Designing a small helical binder for TonB

The starting design is a 75-residue minibinder modelled with two helices lying against its target, the energy transducer TonB from Acidocella. Every structure and outcome here is a computed prediction, and none has been tested at the bench.

Target sequence: MNNMSYGTPAPPVPQAHRAMNLSLPMSDAQAVNAPELTIKGNIGADWNAALSKWVNDHKYYPEAAAAQGQQGSVQVEFTVDRQGNVTGLHMLSSSGSPFLDQAWMGMFADNQLPPFPPGTKDSHITVDATMHYEIVP

Starting binder sequence: MRELSEEEFEEIFEKAFKSFMERQKEILKFQMEEIAKEAKSKEEFEEKFKELMEQFALAFEEELKRALEKAKKED

Structure prediction before any mutation:
Amino acid sequence: MNNMSYGTPAPPVPQAHRAMNLSLPMSDAQAVNAPELTIKGNIGADWNAALSKWVNDHKYYPEAAAAQGQQGSVQVEFTVDRQGNVTGLHMLSSSGSPFLDQAWMGMFADNQLPPFPPGTKDSHITVDATMHYEIVP
Amino acid sequence: MRELSEEEFEEIFEKAFKSFMERQKEILKFQMEEIAKEAKSKEEFEEKFKELMEQFALAFEEELKRALEKAKKED
């Protein structure tokens, strides 16, 4: 009975692409993206700052997602070695949008991250990275 | 901006396609689980799956355009 209500139920989180901000002129709406990083391991704050800067320099809002008013959060987890190479990239949570999911994962899959600072004891660091894609009126 | 040779285009396309397809495994896993929960019939499942595949094709097209634009601007 409840399983017979398919489609876009009223309360579901990924309603962003349906809700296109029709109450606002599209020219006033802004597509924003805000990363959130959780670093699991013993590494210095210098690396945290470098990674944050790197992410902000590379992030973008996919055009197709923005044009359709799609919003949501994508969470991934990956491992980084001393040279900034990414391994073990996998998705922990989907935004409901293939555009948003692909953009966030591709950013880490296709690039080399900042190398570790000198003196870092851990050879590998695990990162949980969440991107919040929002359309702000 | 520079023109890309056919060989450069092929290399960019192949790299983009391979990278995109690797990510499909994880994204499809999550999206297919959602479709399976929501679909009430085989027909509804097939329709939602078709829509998902169309969105992935569009997502690849956008990724490819970005890669080509980046290559045309690089030093």

The binder's first helix runs along the target's strand and loop from His90 to Ser94 and its neighbouring helix, reaching Asp110. The binder's second helix covers the target's Pro98 and Phe99 and extends to the stretch from Tyr60 to Ala64. Each candidate makes one or two swaps in the template, the best design so far, and is compared with it.

1. How should a candidate with arginine in place of Phe30 and aspartate in place of Ala59 rank against the template in predicted binding? Phe30 rests on the target's Met91, Leu92 and Ser94, and Ala59 on its Phe99.

Result: Far below it. No reliable bound arrangement emerges. Both swaps put charge against largely nonpolar surface, which is probably costly, though their effects cannot be separated.

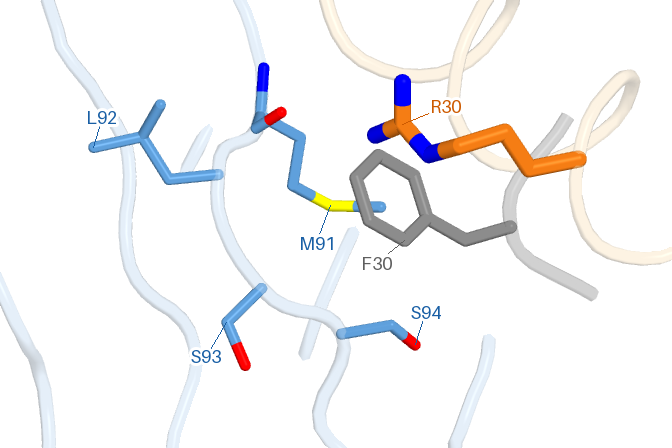
Arginine in place of Phe30 near the target's Met91 to Ser94, with the old side chain gray, the new one orange and target residues blue. Each close-up shows one of several predicted models, with close polar atoms joined by dashes; the text counts only contacts that most of the models share.

2. Which way does predicted binding move with asparagine in place of Glu51? This glutamate, on the second helix, has no lasting contact with the target.

Result: Neither way. Asn51 also stays clear of the target, so the lost charge seems to matter little. The template stands.

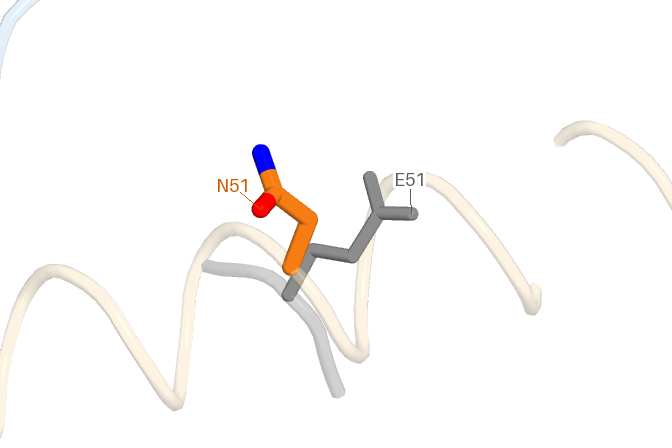
Asparagine in place of Glu51, with no target residue near enough to show.

3. What does methionine in place of Leu58 do to the computed favourability of binding? Leu58 leans on the target's Phe99.

Result: It stays about the same, and the swap is not kept. Met58 still meets Phe99, while the binder's Ile27 loses touch with the target's Met105. One medium-sized hydrophobic side chain apparently covers the ring about as well as another.

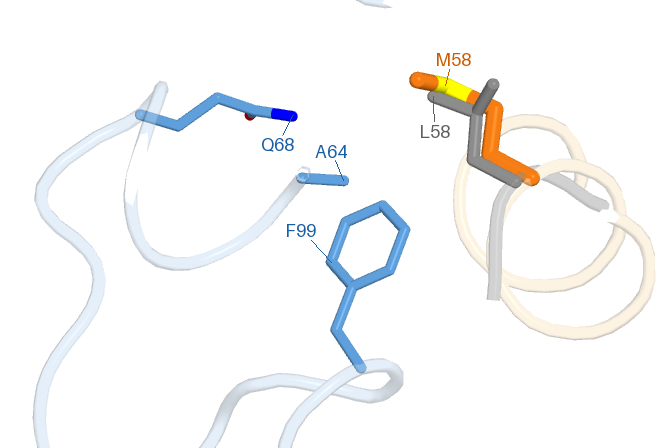
Methionine in place of Leu58, with the target's Ala64, Gln68 and Phe99.

4. Is the target predicted to be held less tightly with valine in place of Ala39 and tyrosine in place of Arg66? Ala39 sits in a binder loop without steady target contact, and Arg66 lies against the target's Tyr60.

Result: Yes, less tightly. The candidate has no dependable placement on the target. Arginine can lay its charged end over an aromatic ring, and that may be missed, but valine could equally have disturbed the loop.

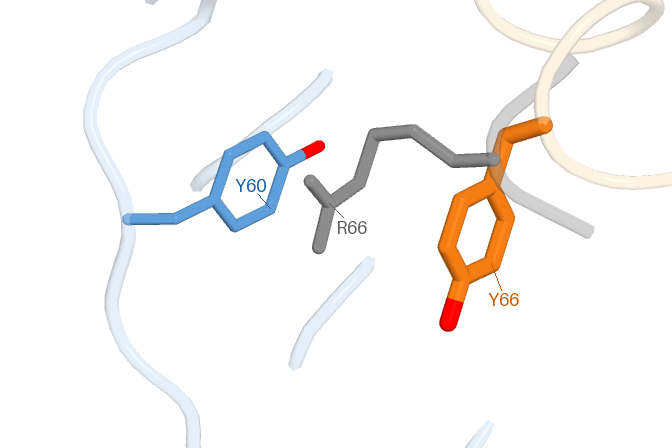
Tyrosine in place of Arg66, beside the target's Tyr60.

5. Would tyrosine in place of Ala59 and aspartate in place of Glu62 be expected to give a better binder? Ala59 touches the target's Phe99. Glu62 lies against the target's Pro62 and Glu63 and hydrogen-bonds to the backbone of Glu63 and Ala64, despite the like charge nearby.

Result: No, a worse one. Its position on the target is uncertain. Tyrosine may be too bulky for an alanine's space, or aspartate too short to reach the backbone, and the pair does not tell us which.

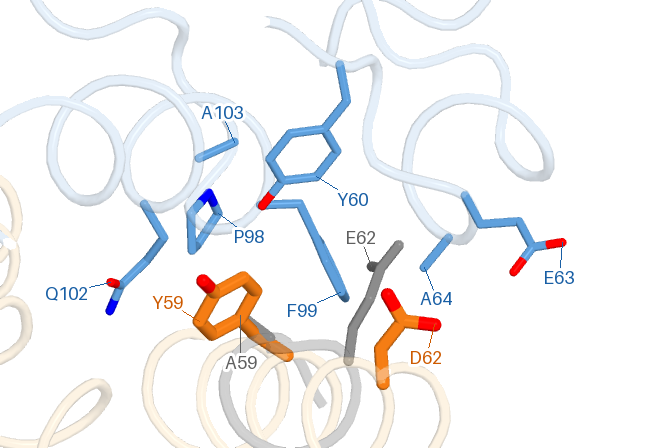
Tyrosine in place of Ala59 and aspartate in place of Glu62, with target residues including Glu63, Ala64 and Phe99.

6. Where does histidine in place of Gln31 rank against the template in predicted binding? Gln31, on the first helix, hydrogen-bonds to the target's Ser94.

Result: Above it, and this candidate becomes the template. His31 gives up that bond, settles against the target's Gly96, Ser97 and Pro98, and hydrogen-bonds to Asp101. The ring probably suits this turn because it offers both a flat face for packing and a nitrogen that can donate a hydrogen bond.

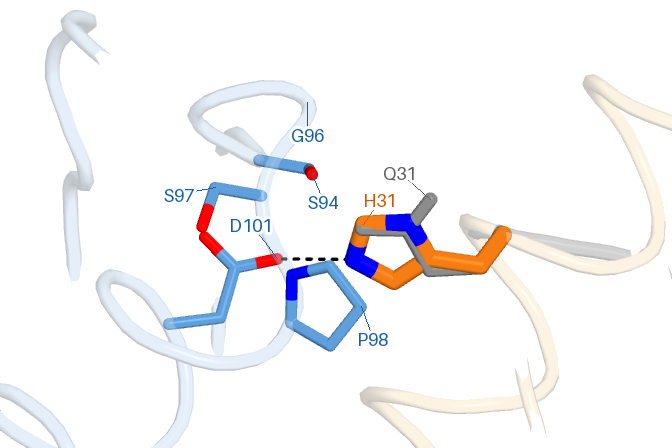
Histidine in place of Gln31, with the target's Ser94, Gly96, Ser97, Pro98 and Asp101.

7. With His31 present, in which direction does asparagine in place of Glu51 shift predicted binding? Glu51 still makes no steady contact with the target.

Result: There is no clear shift, so Glu51 stays. Asn51 finds no partner either, as fits a position outside the interface.

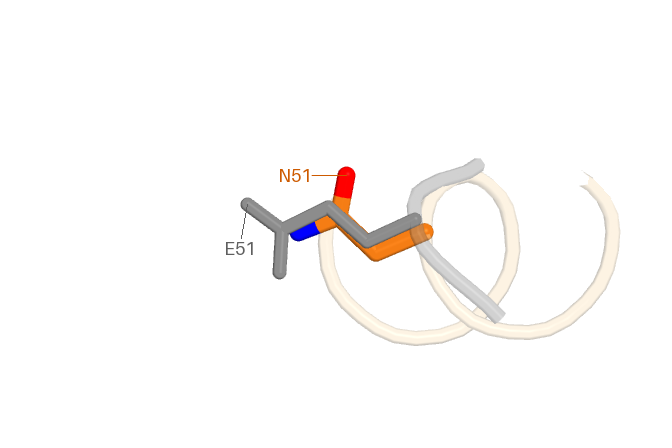
Asparagine in place of Glu51, without any target residue in range.

8. How does serine in place of Ala59 affect the computed favourability of binding? In this template, Ala59 touches the target's Phe99 and Gln102.

Result: It is essentially unaffected, and alanine is retained. Ser59 keeps the contact with Gln102 but not with Phe99. A small, uncharged side chain may be all this position needs.

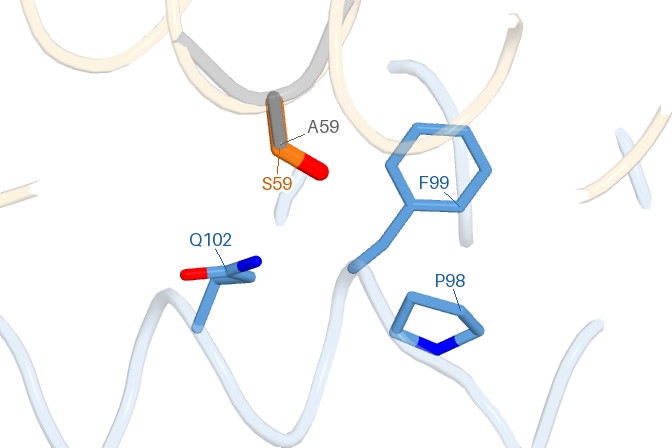
Serine in place of Ala59, with the target's Pro98, Phe99 and Gln102.

9. Does the predicted grip loosen with histidine in place of Leu52 and methionine in place of Leu58? The leucines rest on the target's Pro98 and Phe99, respectively.

Result: Yes, it loosens. Both contacts persist, and hydrogen bonds even appear from the binder's His31 to Ser94 and from its Gln55 to Gln70, so the contacts do not explain the loss. Met58 was harmless on the starting design, which casts suspicion on the more polar His52, though that swap is not tested alone.

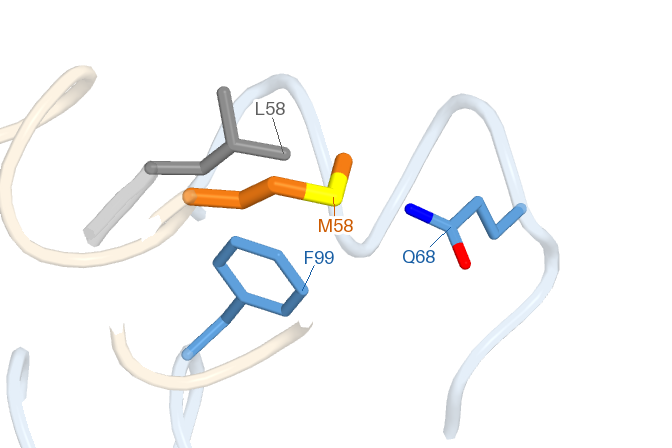
Methionine in place of Leu58, with the target's Gln68 and Phe99.

10. Is aspartate in place of Glu26 expected to make a better binder? In this template, Glu26 lies against the target's His90 and hydrogen-bonds to the backbone of Met91.

Result: Yes, a better one, and Asp26 joins His31 in the template. It keeps both interactions, and the binder's Phe30 now also touches the target's Ser93. The shorter side chain may make the same bond with less loss of freedom, or let the helix sit closer to the strand.

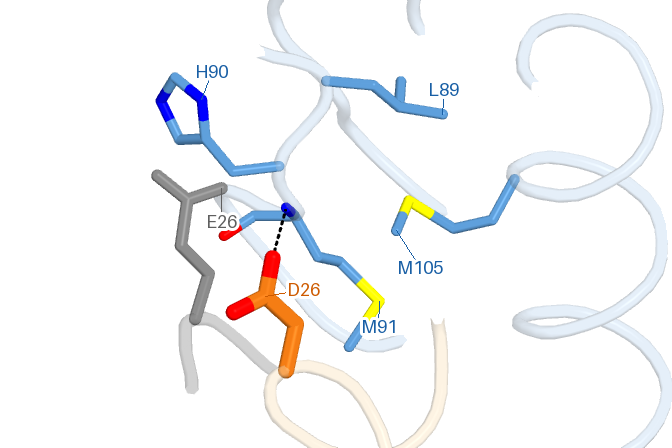
Aspartate in place of Glu26, with the target's Leu89, His90, Met91 and Met105.

11. How does a candidate with serine in place of Ile27 and glutamine in place of Phe56 rank in predicted binding? Ile27 nestles among the target's Met91, Asp101, Gln102 and Met105, and Phe56 covers its Pro98.

Result: Below the template. Ser27 only grazes its neighbours, while Gln56 stays on Pro98 and hydrogen-bonds to Gln102. Among other shifts, the binder's Leu52 leaves Pro98. The likely cost is lost hydrophobic bulk, which the new bond does not repay, but either swap could be responsible.

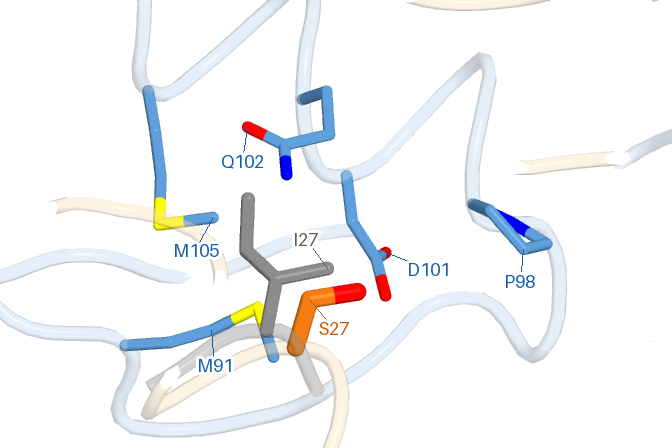
Serine in place of Ile27, with the target's Met91, Pro98, Asp101, Gln102 and Met105.

12. Does predicted binding rise or fall with asparagine in place of Glu51 and aspartate in place of Ala57? Neither original residue has a steady partner on the target.

Result: It holds about level, and neither swap is kept. The replacements also stay off the target, and the binder's net charge is unchanged, which may be why little happens.

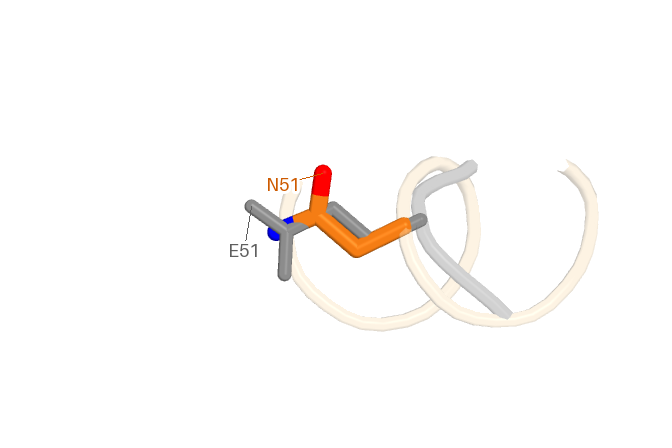
Asparagine in place of Glu51, with no target residue close enough to appear.

13. What happens to the computed favourability of binding with tyrosine in place of Arg23? Arg23 hydrogen-bonds to the target's Gln102, stretches across Met105, Gly106 and Ala109, and forms a salt bridge with Asp110.

Result: It drops sharply. Tyr23 packs along the same stretch but makes neither the hydrogen bond nor the salt bridge. A new bond from the binder's Glu63 to the target's Tyr60 does not rescue it. This single swap suggests that covering the surface is not enough, and that arginine's charge and hydrogen bonding matter.

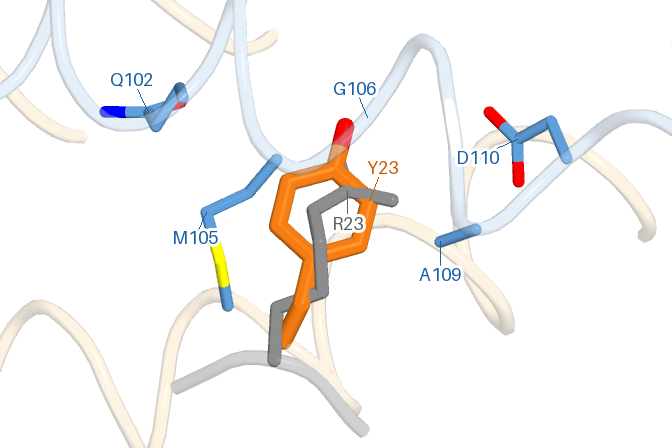
Tyrosine in place of Arg23, with the target's Gln102, Met105, Gly106, Ala109 and Asp110.

14. Is the target expected to be bound less tightly with asparagine in place of Phe30 and tryptophan in place of Leu52? Phe30 spans the target's Met91 to Ser94, and Leu52 touches its Pro98.

Result: Yes, much less tightly, with no trustworthy bound structure. Asparagine probably cannot cover the strand as the ring does, and tryptophan may crowd Pro98. Both candidates lacking Phe30 fare badly, but each carries a second swap.

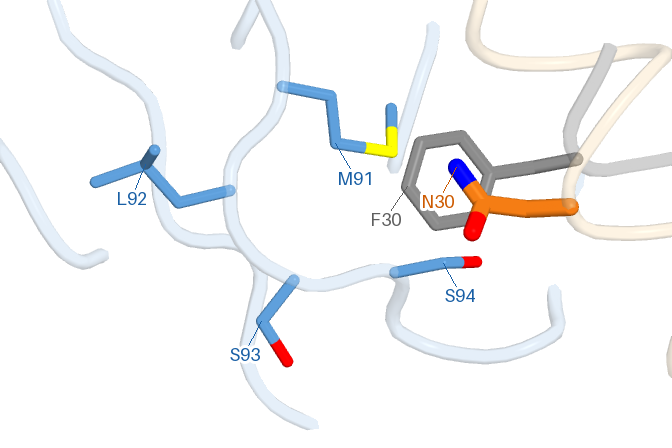
Asparagine in place of Phe30, with the target's Met91, Leu92, Ser93 and Ser94.

15. Would leucine in place of Lys48 and asparagine in place of Glu51 give a better predicted binder? Both positions lie on the second helix without lasting target contacts.

Result: No, an equivalent one, and the template is unchanged. Neither new residue engages the target, so the added hydrophobic side chain presumably has nothing there to cover.

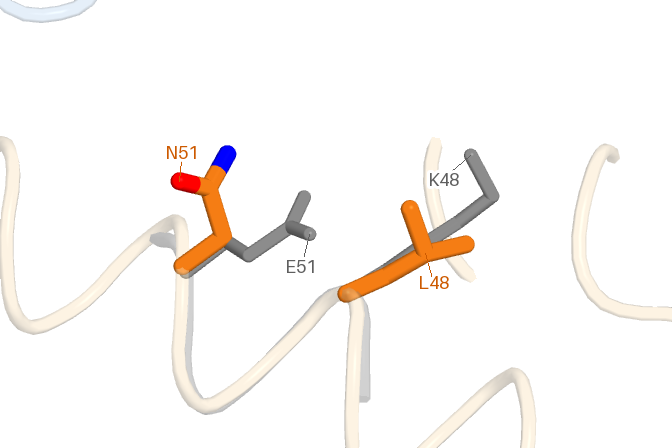
Leucine in place of Lys48 and asparagine in place of Glu51, with no target residue near enough to show.

16. Where do glutamate in place of Phe17 and aspartate in place of Ala57 put a candidate in predicted binding? Neither original residue, one on each helix, touches the target steadily.

Result: Far above the template, and both swaps are kept. Neither new residue makes steady contact, but hydrogen bonds to the target's Gln102 rearrange. The binder's Phe20 backbone gains one, Arg23 adds one to that residue's backbone, and Gln24 loses its own. Phe56 replaces Ala59 in packing on Gln102, and Phe30 leaves Ser93. These shifts do not readily explain so large a gain, which may come indirectly from altered charge or helix seating. Asp57 did little in candidate 12, hinting at a role for Glu17, but only the pair is shown to help.

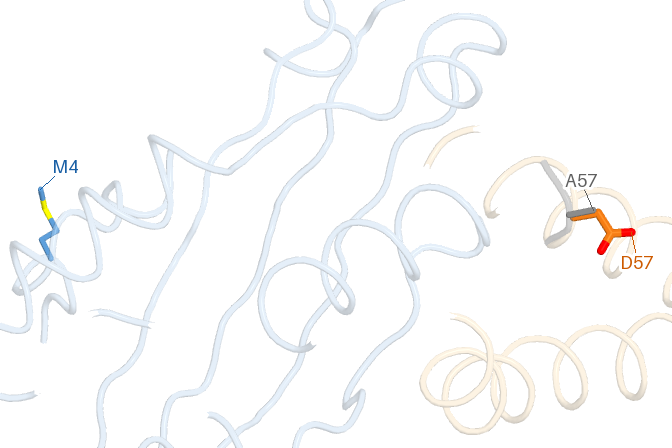
Aspartate in place of Ala57, with the target's Met4.

The best design overall is candidate 16, carrying Glu17, Asp26, His31 and Asp57. Its interface is modelled with confidence, and its predicted binding is far better than the starting design's.

Final binder sequence: MRELSEEEFEEIFEKAEKSFMERQKDILKFHMEEIAKEAKSKEEFEEKFKELMEQFDLAFEEELKRALEKAKKED

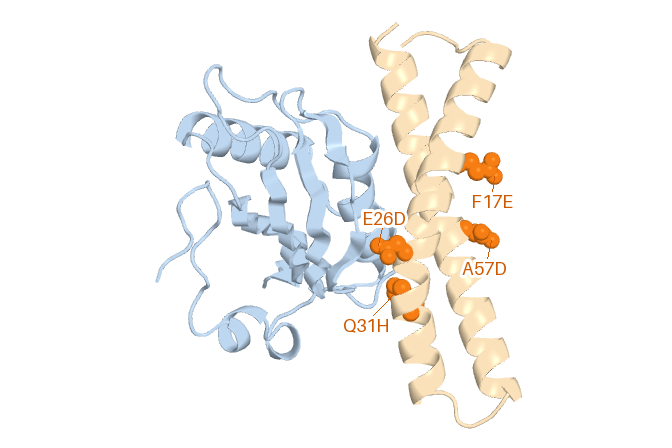
The whole final complex, with the target pale blue, the binder pale orange and the side chains that differ from the start as orange spheres.

For this target, the predictions favor a first helix with arginine at position 23, bridging to the target's Asp110 and bonding to Gln102. They favor a short acid at binder position 26, against the target's Met91 backbone, and histidine at 31, beside its Pro98 and Asp101. The binder's Ile27 and Phe30 appear to supply needed hydrophobic bulk near the target's Met91, although that evidence comes from paired swaps.

On the second helix, the predictions favor hydrophobic cover for the target's Pro98 and Phe99: leucine at binder position 52, phenylalanine at 56, leucine or methionine at 58, and a small residue at 59. The binder's Glu62 and Arg66 are worth keeping against the target's Tyr60 to Ala64, again on paired evidence. Away from the interface, binder positions 48 and 51 tolerate the swaps tried, while acids at 17 and 57 are favored together. The changes to avoid are giving up Arg23, putting small polar or charged residues at 27 or 30, and adding bulk or charge at 59.